Researcher: The target is an N-acetyltransferase domain-containing protein from Hyphomicrobiales, possibly just one domain of it, and the binder is a nanobody.

Target sequence: MTKILETERLTLRTFKAADAPLVAEYVGNWNVCSMLSRVPYPYTREMADQWIAGHAASPDITCAIDFEDAFVGCIGQDQEFGYWLAEPFWGKGIMTEAARAFVSFLFEEKGMHDLASGYKKDNTASGAVLQKCGFEVAGEGTLFCLAQDKQIERWEVTTNRHIWEKVRKDW

Starting nanobody: QVQLVESGGGLVQPGRSLRLSCAASGYRISNDYLAWYRQAPGKQRELVASIYLEVFTKYADSVKGRFTISRDNGKNTVYLQMNSLKPEDTAVYYCNVDAQRYWGQGTQVTVSS

Co-folded model of the target and the binder:
């Protein structure tokens, strides 16, 4: 387990094997899982174990989020910028705080020039987080949501280093 | 740009085997939910097999026990081993990654005497 960055209230770190029970509990919650397109439901402990075990061989950046020493969520950069937060921790500004710090890390430390993400059109909370990080709507599309077993409509969003430099002044 | 290239289809007799491959470029398949779909003439496209991570597989009832999905992340490739082929397996087979976002062009499998 390696600490990657800290914020006022949060630590972003690599996952550890001991996180698997809570990953399964948090992602296995329908209200979380149904907002994730690429994650099967039901989400099992074995899936969480294997997902964590696969991180060491991956070039992707995947962070666990600790709030007050409790593991509460995930933020990462695979081929898209993505995140989830355990439902009990919604509405506390946690994801905005984590996302702004992680976006800064990607531009400053990882040398990224552009970032892409997307959110389900009716997931206005996720849209608000992305907007606060400087993401702008670049288009729309669909994805198949594994949990809901259907096509969903999503906003496609992007940001870049130039936008980030402007918006971060208010962070 | 994401590109998926299927290979391994063809015309075979009933009872024979084929192995389909789908090589991805511009997209890294590791940790992804990967799938094979098929579409027979006049039918809707249907899920044949899916794999989450390395070992969590699902199969359509009509192919269970005969087909095996697998992946090789080092080659950025997903496979479908199709054994004991039947005429009803005749279809265009499509590789799919990123939850139906990216599709291959399809490869024809025809099982006929």
């Amino acid at each position: 387990m390696t600490k990657i960055l800290e914020t006022e209230r949060l630590t972003l770190r690599t996952f550890k094997a001991a996180d698997a029970p809570l990953v399964a509990e948090y992602v296995g919650n329908w209200n979380v899982c149904s907002m994730l397109s690429r994650v099967p439901y039901p989400y099992t402990r074995e899936m969480a174990d294997q997902w964590i075990a696969g991180h060491a061989a991956s070039p992707d950046i995947t962070c666990a989020i600790d709030f007050e020493d409790a593991f509460v969520g995930c933020i990462g950069q695979d081929q898209e910028f993505g995140y989830w937060l355990a439902e009990p921790f919604w509405g506390k500004g946690i994801m905005t705080e984590a996302a702004r710090a992680f976006v800064s890390f990607l531009f400053e430390e990882k040398g990224m020039h552009d970032l892409a993400s997307g959110y389900k059109k009716d997931n206005t909370a996720s849209g608000a987080v992305l907007q606060k990080c400087g993401f702008e709507v670049a288009g729309e599309g669909t994805l198949f949501c594994l949990a809901q077993d259907k096509q969903i409509e999503r906003w496609e969003v992007t940001t870049n280093r130039h936008i980030w430099e402007k918006v971060r002044k208010d962070w | 740009q994401v590109q998926l290239v299927e290979s391994g289809g063809g015309l075979v007799q009933p009872g024979r085997s084929l192995r389909l491959s789908c090589a991805a470029s511009g997209y890294r398949i590791s940790n992804d939910y990967l799938a094979w779909y098929r579409q027979a003439p006049g039918k809707q496209r249907e899920l044949v097999a899916s794999i989450y991570l390395e070992v969590f597989t699902k199969y359509a009832d009509s192919v269970k026990g005969r087909f095996t999905i697998s992946r090789d992340n080092g080659k950025n490739t997903v496979y479908l081993q199709m054994n004991s082929l039947k005429p009803e397996d005749t279809a265009v087979y499509y590789c799919n990654v990123d939850a139906q976002r990216y599709w291959g062009q399809g490869t024809q499998v025809t099982v006929s005497s």

How does it sit?

Modeller: Every structure and outcome here is a computed prediction, with no binding measurements behind it. Numbering is sequential along each chain, not by an antibody scheme. CDR1 reaches the target's loops at Pro59, Asp60 and Gln79. CDR2 lies against target Pro40, Tyr43 and the helix from Glu46 to Trp51. CDR3 meets target Arg38, Glu80, Phe144 and Gln151.

Researcher: The first design is p.Asp32Lys + p.Ala99Val. The binder's Asp32, in CDR1, has no stable contact, while Ala99, in CDR3, makes a backbone hydrogen bond with target Phe144. How does this change binding?

Modeller: It boosts predicted binding, and both edits carry into the running best. Lys32 forms a salt bridge with target Asp60, replacing one from binder Arg28, and Val99 packs against target Arg38, Phe144 and Leu146. A positive charge near an acidic loop and more nonpolar surface could both help, but the pose also shifts, so neither gets sole credit.

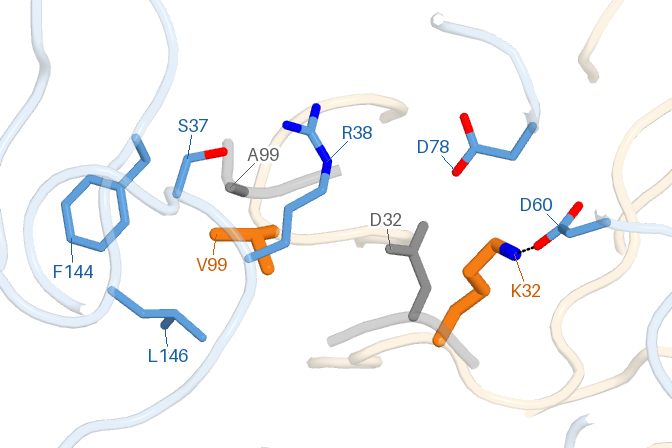
Edits p.Asp32Lys + p.Ala99Val near target Arg38, Asp60, Phe144 and Leu146, with old side chains gray, new ones orange and target residues blue. In every panel, a dashed line is a polar contact in that particular model; the description keeps to bonds found in a majority of the models.

Researcher: In p.Val55Leu + p.Tyr102Gly, CDR2's Val55 only grazes target Gln50, and CDR3's Tyr102 grazes target Gln79. Is this likely to be harmful?

Modeller: Yes, likely very harmful. Leu55 merely brushes target Glu46 and Gln50, Gly102 has no lasting contact, and binder Val99 loses target Arg38 and Phe144. Flexible glycine may leave CDR3 less well supported.

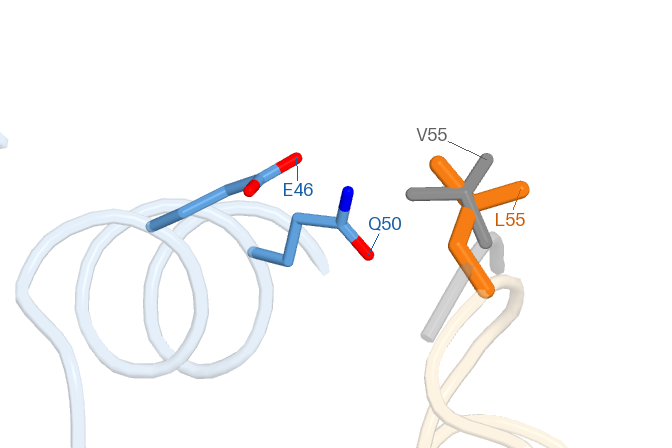
Edit p.Val55Leu beside target Glu46 and Gln50.

Researcher: I'm thinking about p.Tyr33Phe + p.Tyr102Glu. CDR1's Tyr33 rests on target Leu146, and Tyr102 has its light touch on target Gln79. Worth it?

Modeller: Probably not; binding is predicted to fall sharply. Phe33 keeps target Leu146, but Glu102 finds no partner, the pose moves, and binder Val99 again loses target Arg38 and Phe144. That repetition suggests the ring at 102 helps position CDR3.

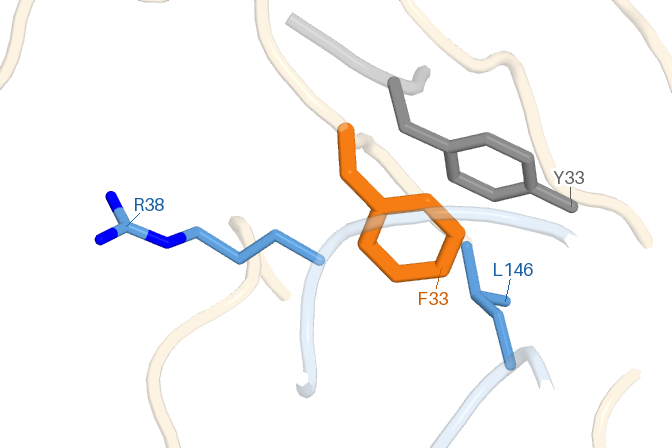
Edit p.Tyr33Phe with target Arg38 and Leu146.

Researcher: Take p.Tyr52Trp + p.Arg101Lys. CDR2's Tyr52 packs against target Pro40, Tyr43 and Met47, hydrogen-bonding to Tyr43. CDR3's Arg101 lies against the similarly charged target Arg38. What happens to binding?

Modeller: It erodes greatly in the prediction. Trp52 keeps the packing but not the hydrogen bond, while Lys101 keeps the repulsion without the packing. Binder Asn31 also loses its hydrogen bond to the backbone of target Trp51, so the larger ring may displace neighbouring residues.

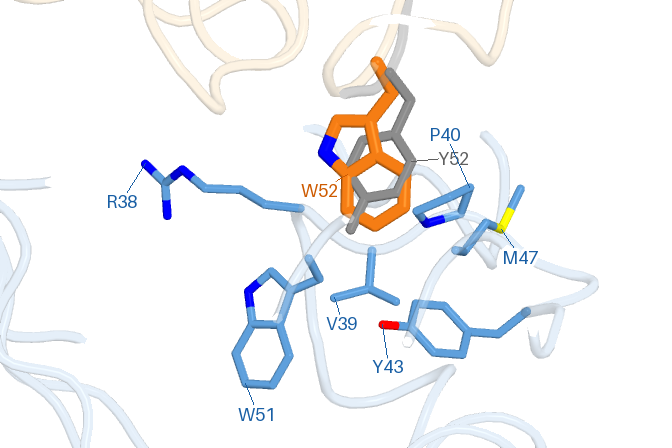
Edit p.Tyr52Trp among target Pro40, Tyr43 and Met47.

Researcher: Would p.Arg101Tyr + p.Tyr102Thr hurt? These are the CDR3 residues against target Arg38 and at the edge of target Gln79.

Modeller: Yes, it likely weakens binding. Tyr101 only skims target Thr142, Thr102 makes no steady contact, and binder Gln100 loses target Phe144 and Gln151. Any relief from charge repulsion seems outweighed by disturbing the loop.

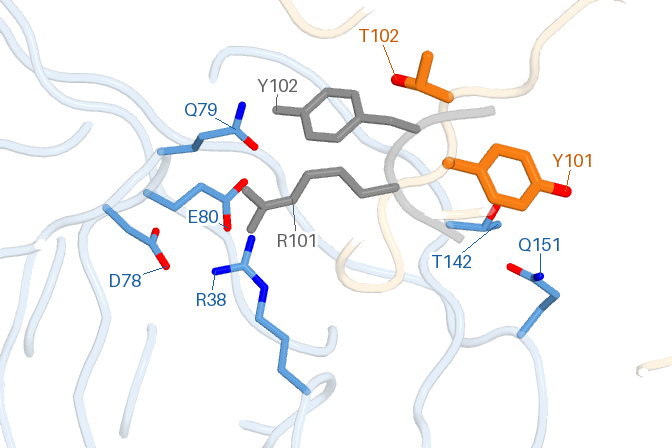
Edits p.Arg101Tyr + p.Tyr102Thr near target Arg38, Gln79, Thr142 and Gln151.

Researcher: What about p.Ser30Ile? CDR1's Ser30 hardly reaches target Ala57. Is it worth making?

Modeller: Probably, yes. A gain in binding is predicted, and Ile30 joins the running best. It packs against target Gly54, Ala57 and Ser58, whose small size plausibly leaves room for a branched nonpolar group. Binder Glu54 also gains a backbone hydrogen bond with target Gln50. As the only edit, isoleucine can take the credit.

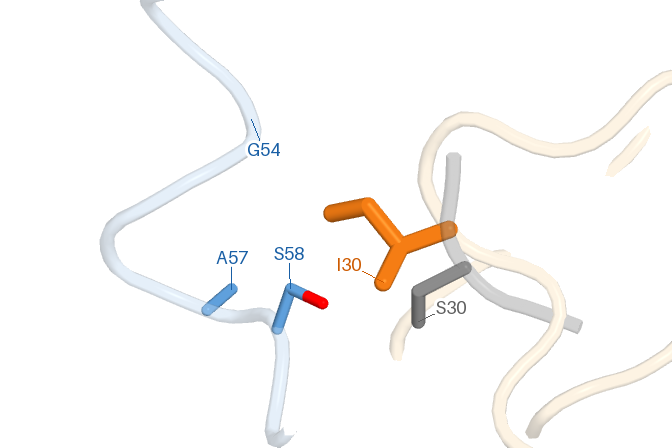
Edit p.Ser30Ile beside target Gly54, Ala57 and Ser58.

Researcher: Now p.Leu53Phe + p.Glu54Ser, in CDR2. Leu53 sits against target Met47, Gln50 and Trp51, while Glu54 has that backbone bond and packs against Gln50. Briefly, what is the effect?

Modeller: Predicted binding drops steeply. Phe53 touches the same residues and Ser54 keeps the backbone bond, though not the packing. Binder Tyr52 loses target Tyr43 altogether, perhaps because a rigid ring next door changes how the loop sits.

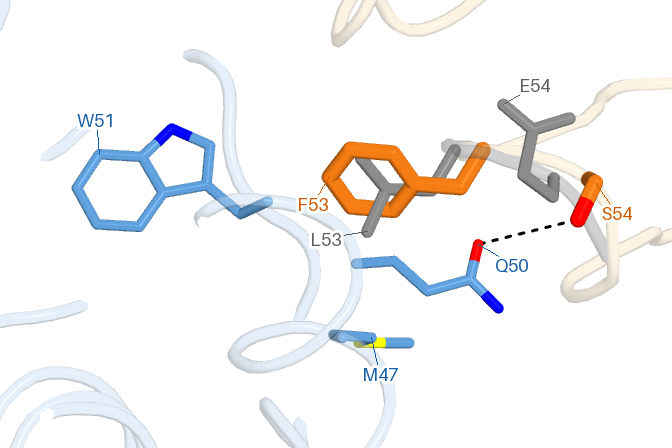
Edits p.Leu53Phe + p.Glu54Ser against target Met47, Gln50 and Trp51.

Researcher: Consider p.Tyr52Trp + p.Asp98Arg. Tyr52 occupies the target's Pro40, Tyr43 and Met47 patch. CDR3's Asp98 forms a salt bridge with target Arg38 but lies near acidic target Asp78. Is harm likely?

Modeller: Yes, a large loss is expected. Trp52 trades its hydrogen bond to target Tyr43 for one to the target's Arg38 backbone. Arg98 bridges to target Asp78 and Glu80 but now faces Arg38 with the same charge. Binder Glu54 also loses target Gln50, so the new bonds apparently fail to repay what is disrupted.

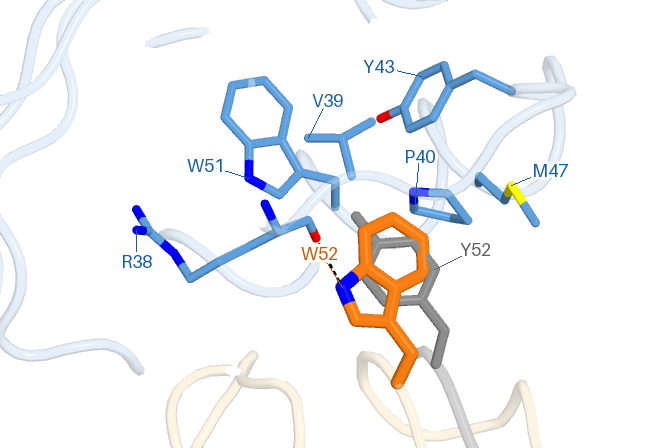
Edit p.Tyr52Trp with target Arg38, Pro40, Tyr43 and Met47.

Researcher: Is p.Tyr52Asp + p.Phe56Trp worthwhile? Tyr52 fills that same patch, and CDR2's Phe56 covers target Glu46, Met47 and Gln50.

Modeller: Probably not; predicted binding is much weaker. Asp52 only brushes target Arg38, Pro40 and Leu146, and Trp56 loses target Gln50, as do binder Leu53 and Glu54. A short, charged side chain is probably a poor substitute for a ring on this largely nonpolar surface.

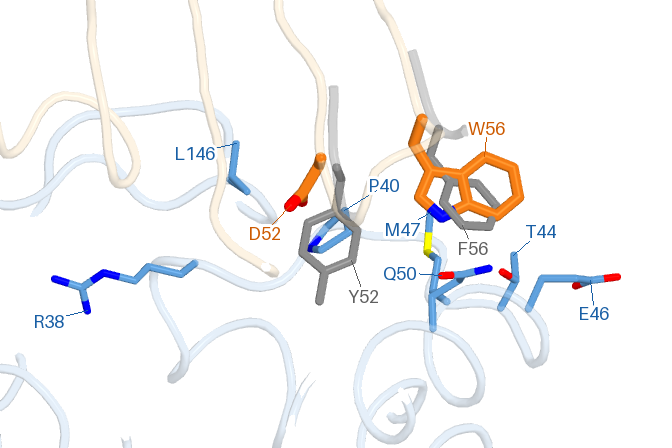
Edits p.Tyr52Asp + p.Phe56Trp near target Pro40, Glu46, Met47 and Gln50.

Researcher: In p.Arg28Ser + p.Phe56Leu, CDR1's Arg28 leans on target Pro59, and Phe56 lies along target Glu46, Met47 and Gln50. How does binding respond?

Modeller: It strengthens in the prediction, and both edits enter the running best. Ser28 still meets target Pro59, while Leu56 packs against target Pro40 and Met47. Binder Val2 and Gly26 engage target Gln79, and binder Tyr27 hydrogen-bonds to target Asp78. Smaller side chains may let the loops settle, though the two contributions cannot be separated.

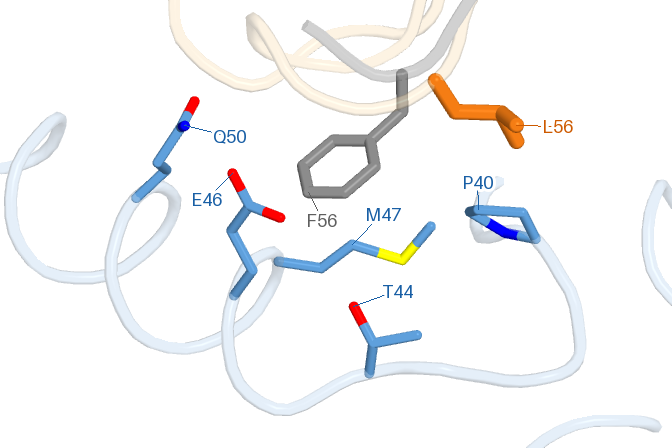
Edits include p.Phe56Leu, shown with target Pro40, Glu46, Met47 and Gln50.

Researcher: Is p.Ser28Leu + p.Leu53Ile likely to do damage? Ser28 touches target Pro59, and Leu53 touches target Met47, Gln50 and Trp51.

Modeller: Yes, likely a lot. Leu28 keeps target Pro59, but Ile53 loses target Met47, and the recent contacts with target Asp78 and Gln79 disappear. Bulk at 28 may unsettle CDR1, and isoleucine's earlier branching may fit the helix less well.

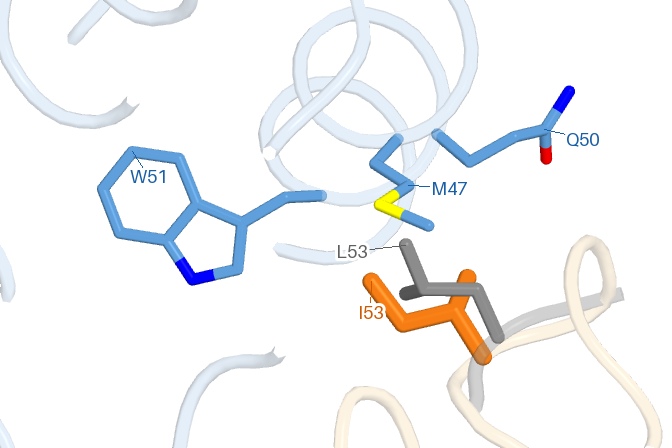
Edit p.Leu53Ile against target Met47, Gln50 and Trp51.

Researcher: I'm weighing p.Tyr102Phe, where the tyrosine just reaches target Gln79. Worth it?

Modeller: Not for binding; essentially no change is expected, and Tyr102 stays. Phe102 packs against target Gln79. The hydroxyl looks dispensable, which fits the idea that the ring is what matters.

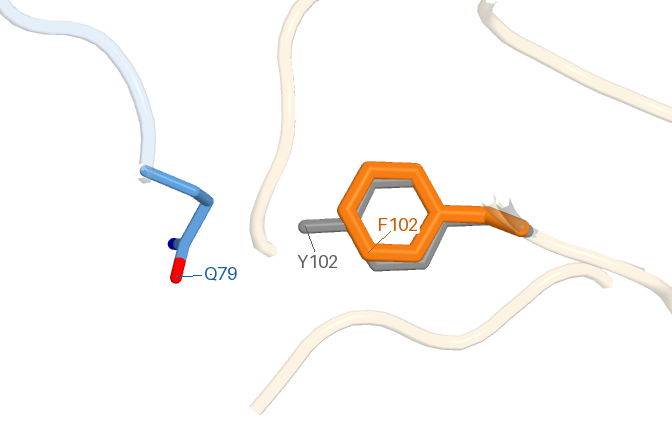
Edit p.Tyr102Phe beside target Gln79.

Researcher: With p.Tyr52Lys + p.Val99Gln, Tyr52 starts against target Pro40, Tyr43 and Met47, and Val99 against target Arg38, Phe144 and Leu146. What does that do to binding?

Modeller: It cuts predicted binding severely. Lys52 leaves its patch for target Leu146. Gln99 gains a hydrogen bond to the target's Ser37 backbone but loses target Phe144. Both edits put polar groups where nonpolar packing seems preferred.

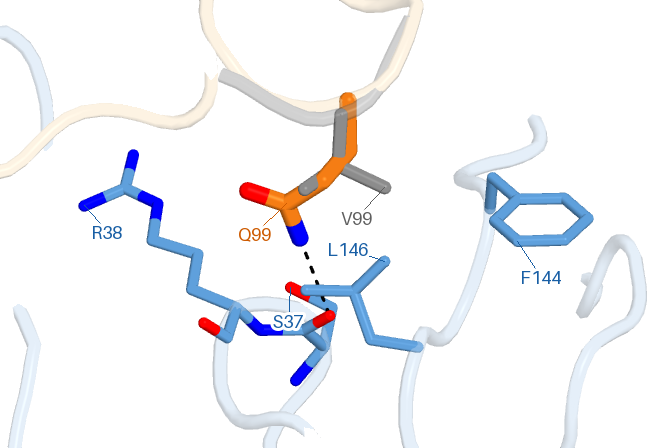
Edit p.Val99Gln among target Ser37, Arg38, Phe144 and Leu146.

Researcher: Would p.Tyr52Phe + p.Asp98Leu be harmful? Tyr52 packs in its patch and bonds to target Tyr43. Asp98, still near target Asp78, holds target Arg38 through packing, a salt bridge and a backbone hydrogen bond.

Modeller: Yes, binding likely declines. Phe52 keeps the packing and adds target Val39, but lacks the hydroxyl for bonding to Tyr43. Leu98 retains only the packing against target Arg38. Either loss of polar bonding could be responsible.

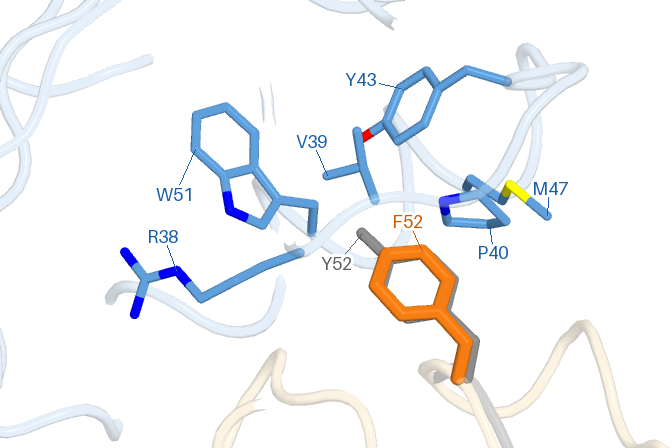
Edit p.Tyr52Phe with target Val39, Pro40, Tyr43 and Met47.

Researcher: How about p.Tyr27Asn + p.Glu54Asp? CDR1's Tyr27 packs against target Asp78 and Gln79 and hydrogen-bonds to Asp78, while Glu54 has its backbone bond with target Gln50. Anything to gain?

Modeller: Not in binding, which is predicted to stay about level, so the running best stands. Asp54 keeps the bond, as a backbone interaction allows. Asn27 only grazes target Gln79, and the contacts don't explain why that costs so little.

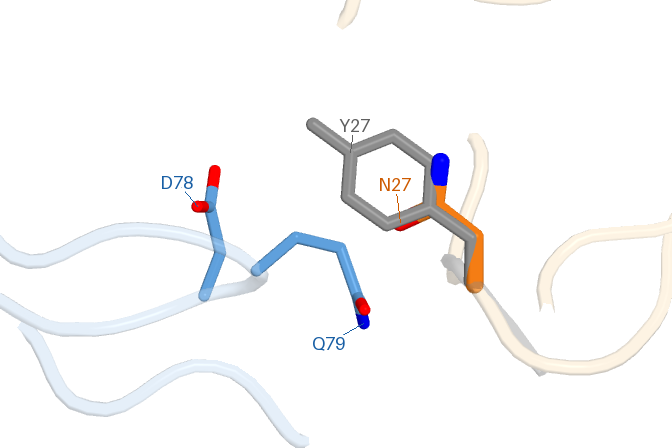
Edit p.Tyr27Asn near target Asp78 and Gln79.

Researcher: In p.Ile30Asn + p.Glu54Leu, Ile30 covers target Gly54, Ala57 and Ser58, and binder Glu54 bonds through the backbone with target Gln50. How is binding affected?

Modeller: It weakens in the prediction. Leu54 preserves the bond, but Asn30 keeps only target Ser58. Lost nonpolar packing is the likelier cause, given the earlier gain from isoleucine alone.

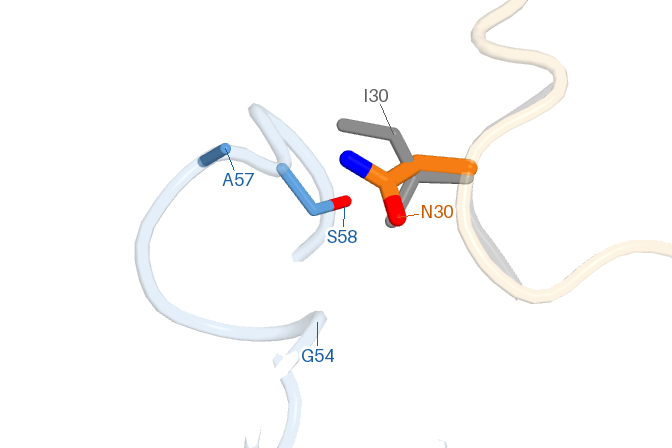
Edit p.Ile30Asn beside target Gly54, Ala57 and Ser58.

Researcher: Which design is best overall?

Modeller: The one carrying p.Arg28Ser + p.Ser30Ile + p.Asp32Lys + p.Phe56Leu + p.Ala99Val. It is predicted to bind far better than the start, with a confidently modelled interface.

Final nanobody: QVQLVESGGGLVQPGRSLRLSCAASGYSIINKYLAWYRQAPGKQRELVASIYLEVLTKYADSVKGRFTISRDNGKNTVYLQMNSLKPEDTAVYYCNVDVQRYWGQGTQVTVSS

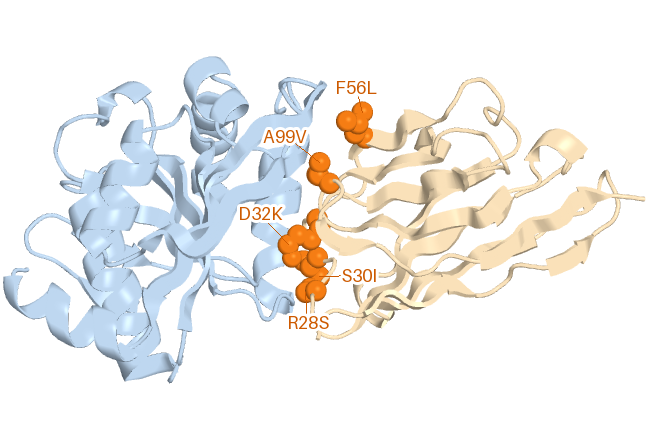
The final complex, with the target pale blue, the binder pale orange and side chains that differ from the start as orange spheres.

Researcher: So what does this target want from a binder?

Modeller: The predictions favor moderately sized nonpolar side chains: Ile30 against target Gly54, Ala57 and Ser58, Leu53 and Leu56 around target Met47, and Val99 against target Phe144 and Leu146. They favor Tyr52, which both packs against and hydrogen-bonds to target Tyr43. Lys32 and Asp98 complement the charges of target Asp60 and Arg38. A small residue at binder position 28 and an aromatic ring at 102 also seem suitable, while 27 and 54 tolerate some change.

They argue against replacing Tyr52, putting polar side chains at 30 or 99, reshaping Leu53, removing the acid at 98 or dropping the ring at 102. Most of those edits come in pairs, so the individual blame remains an inference.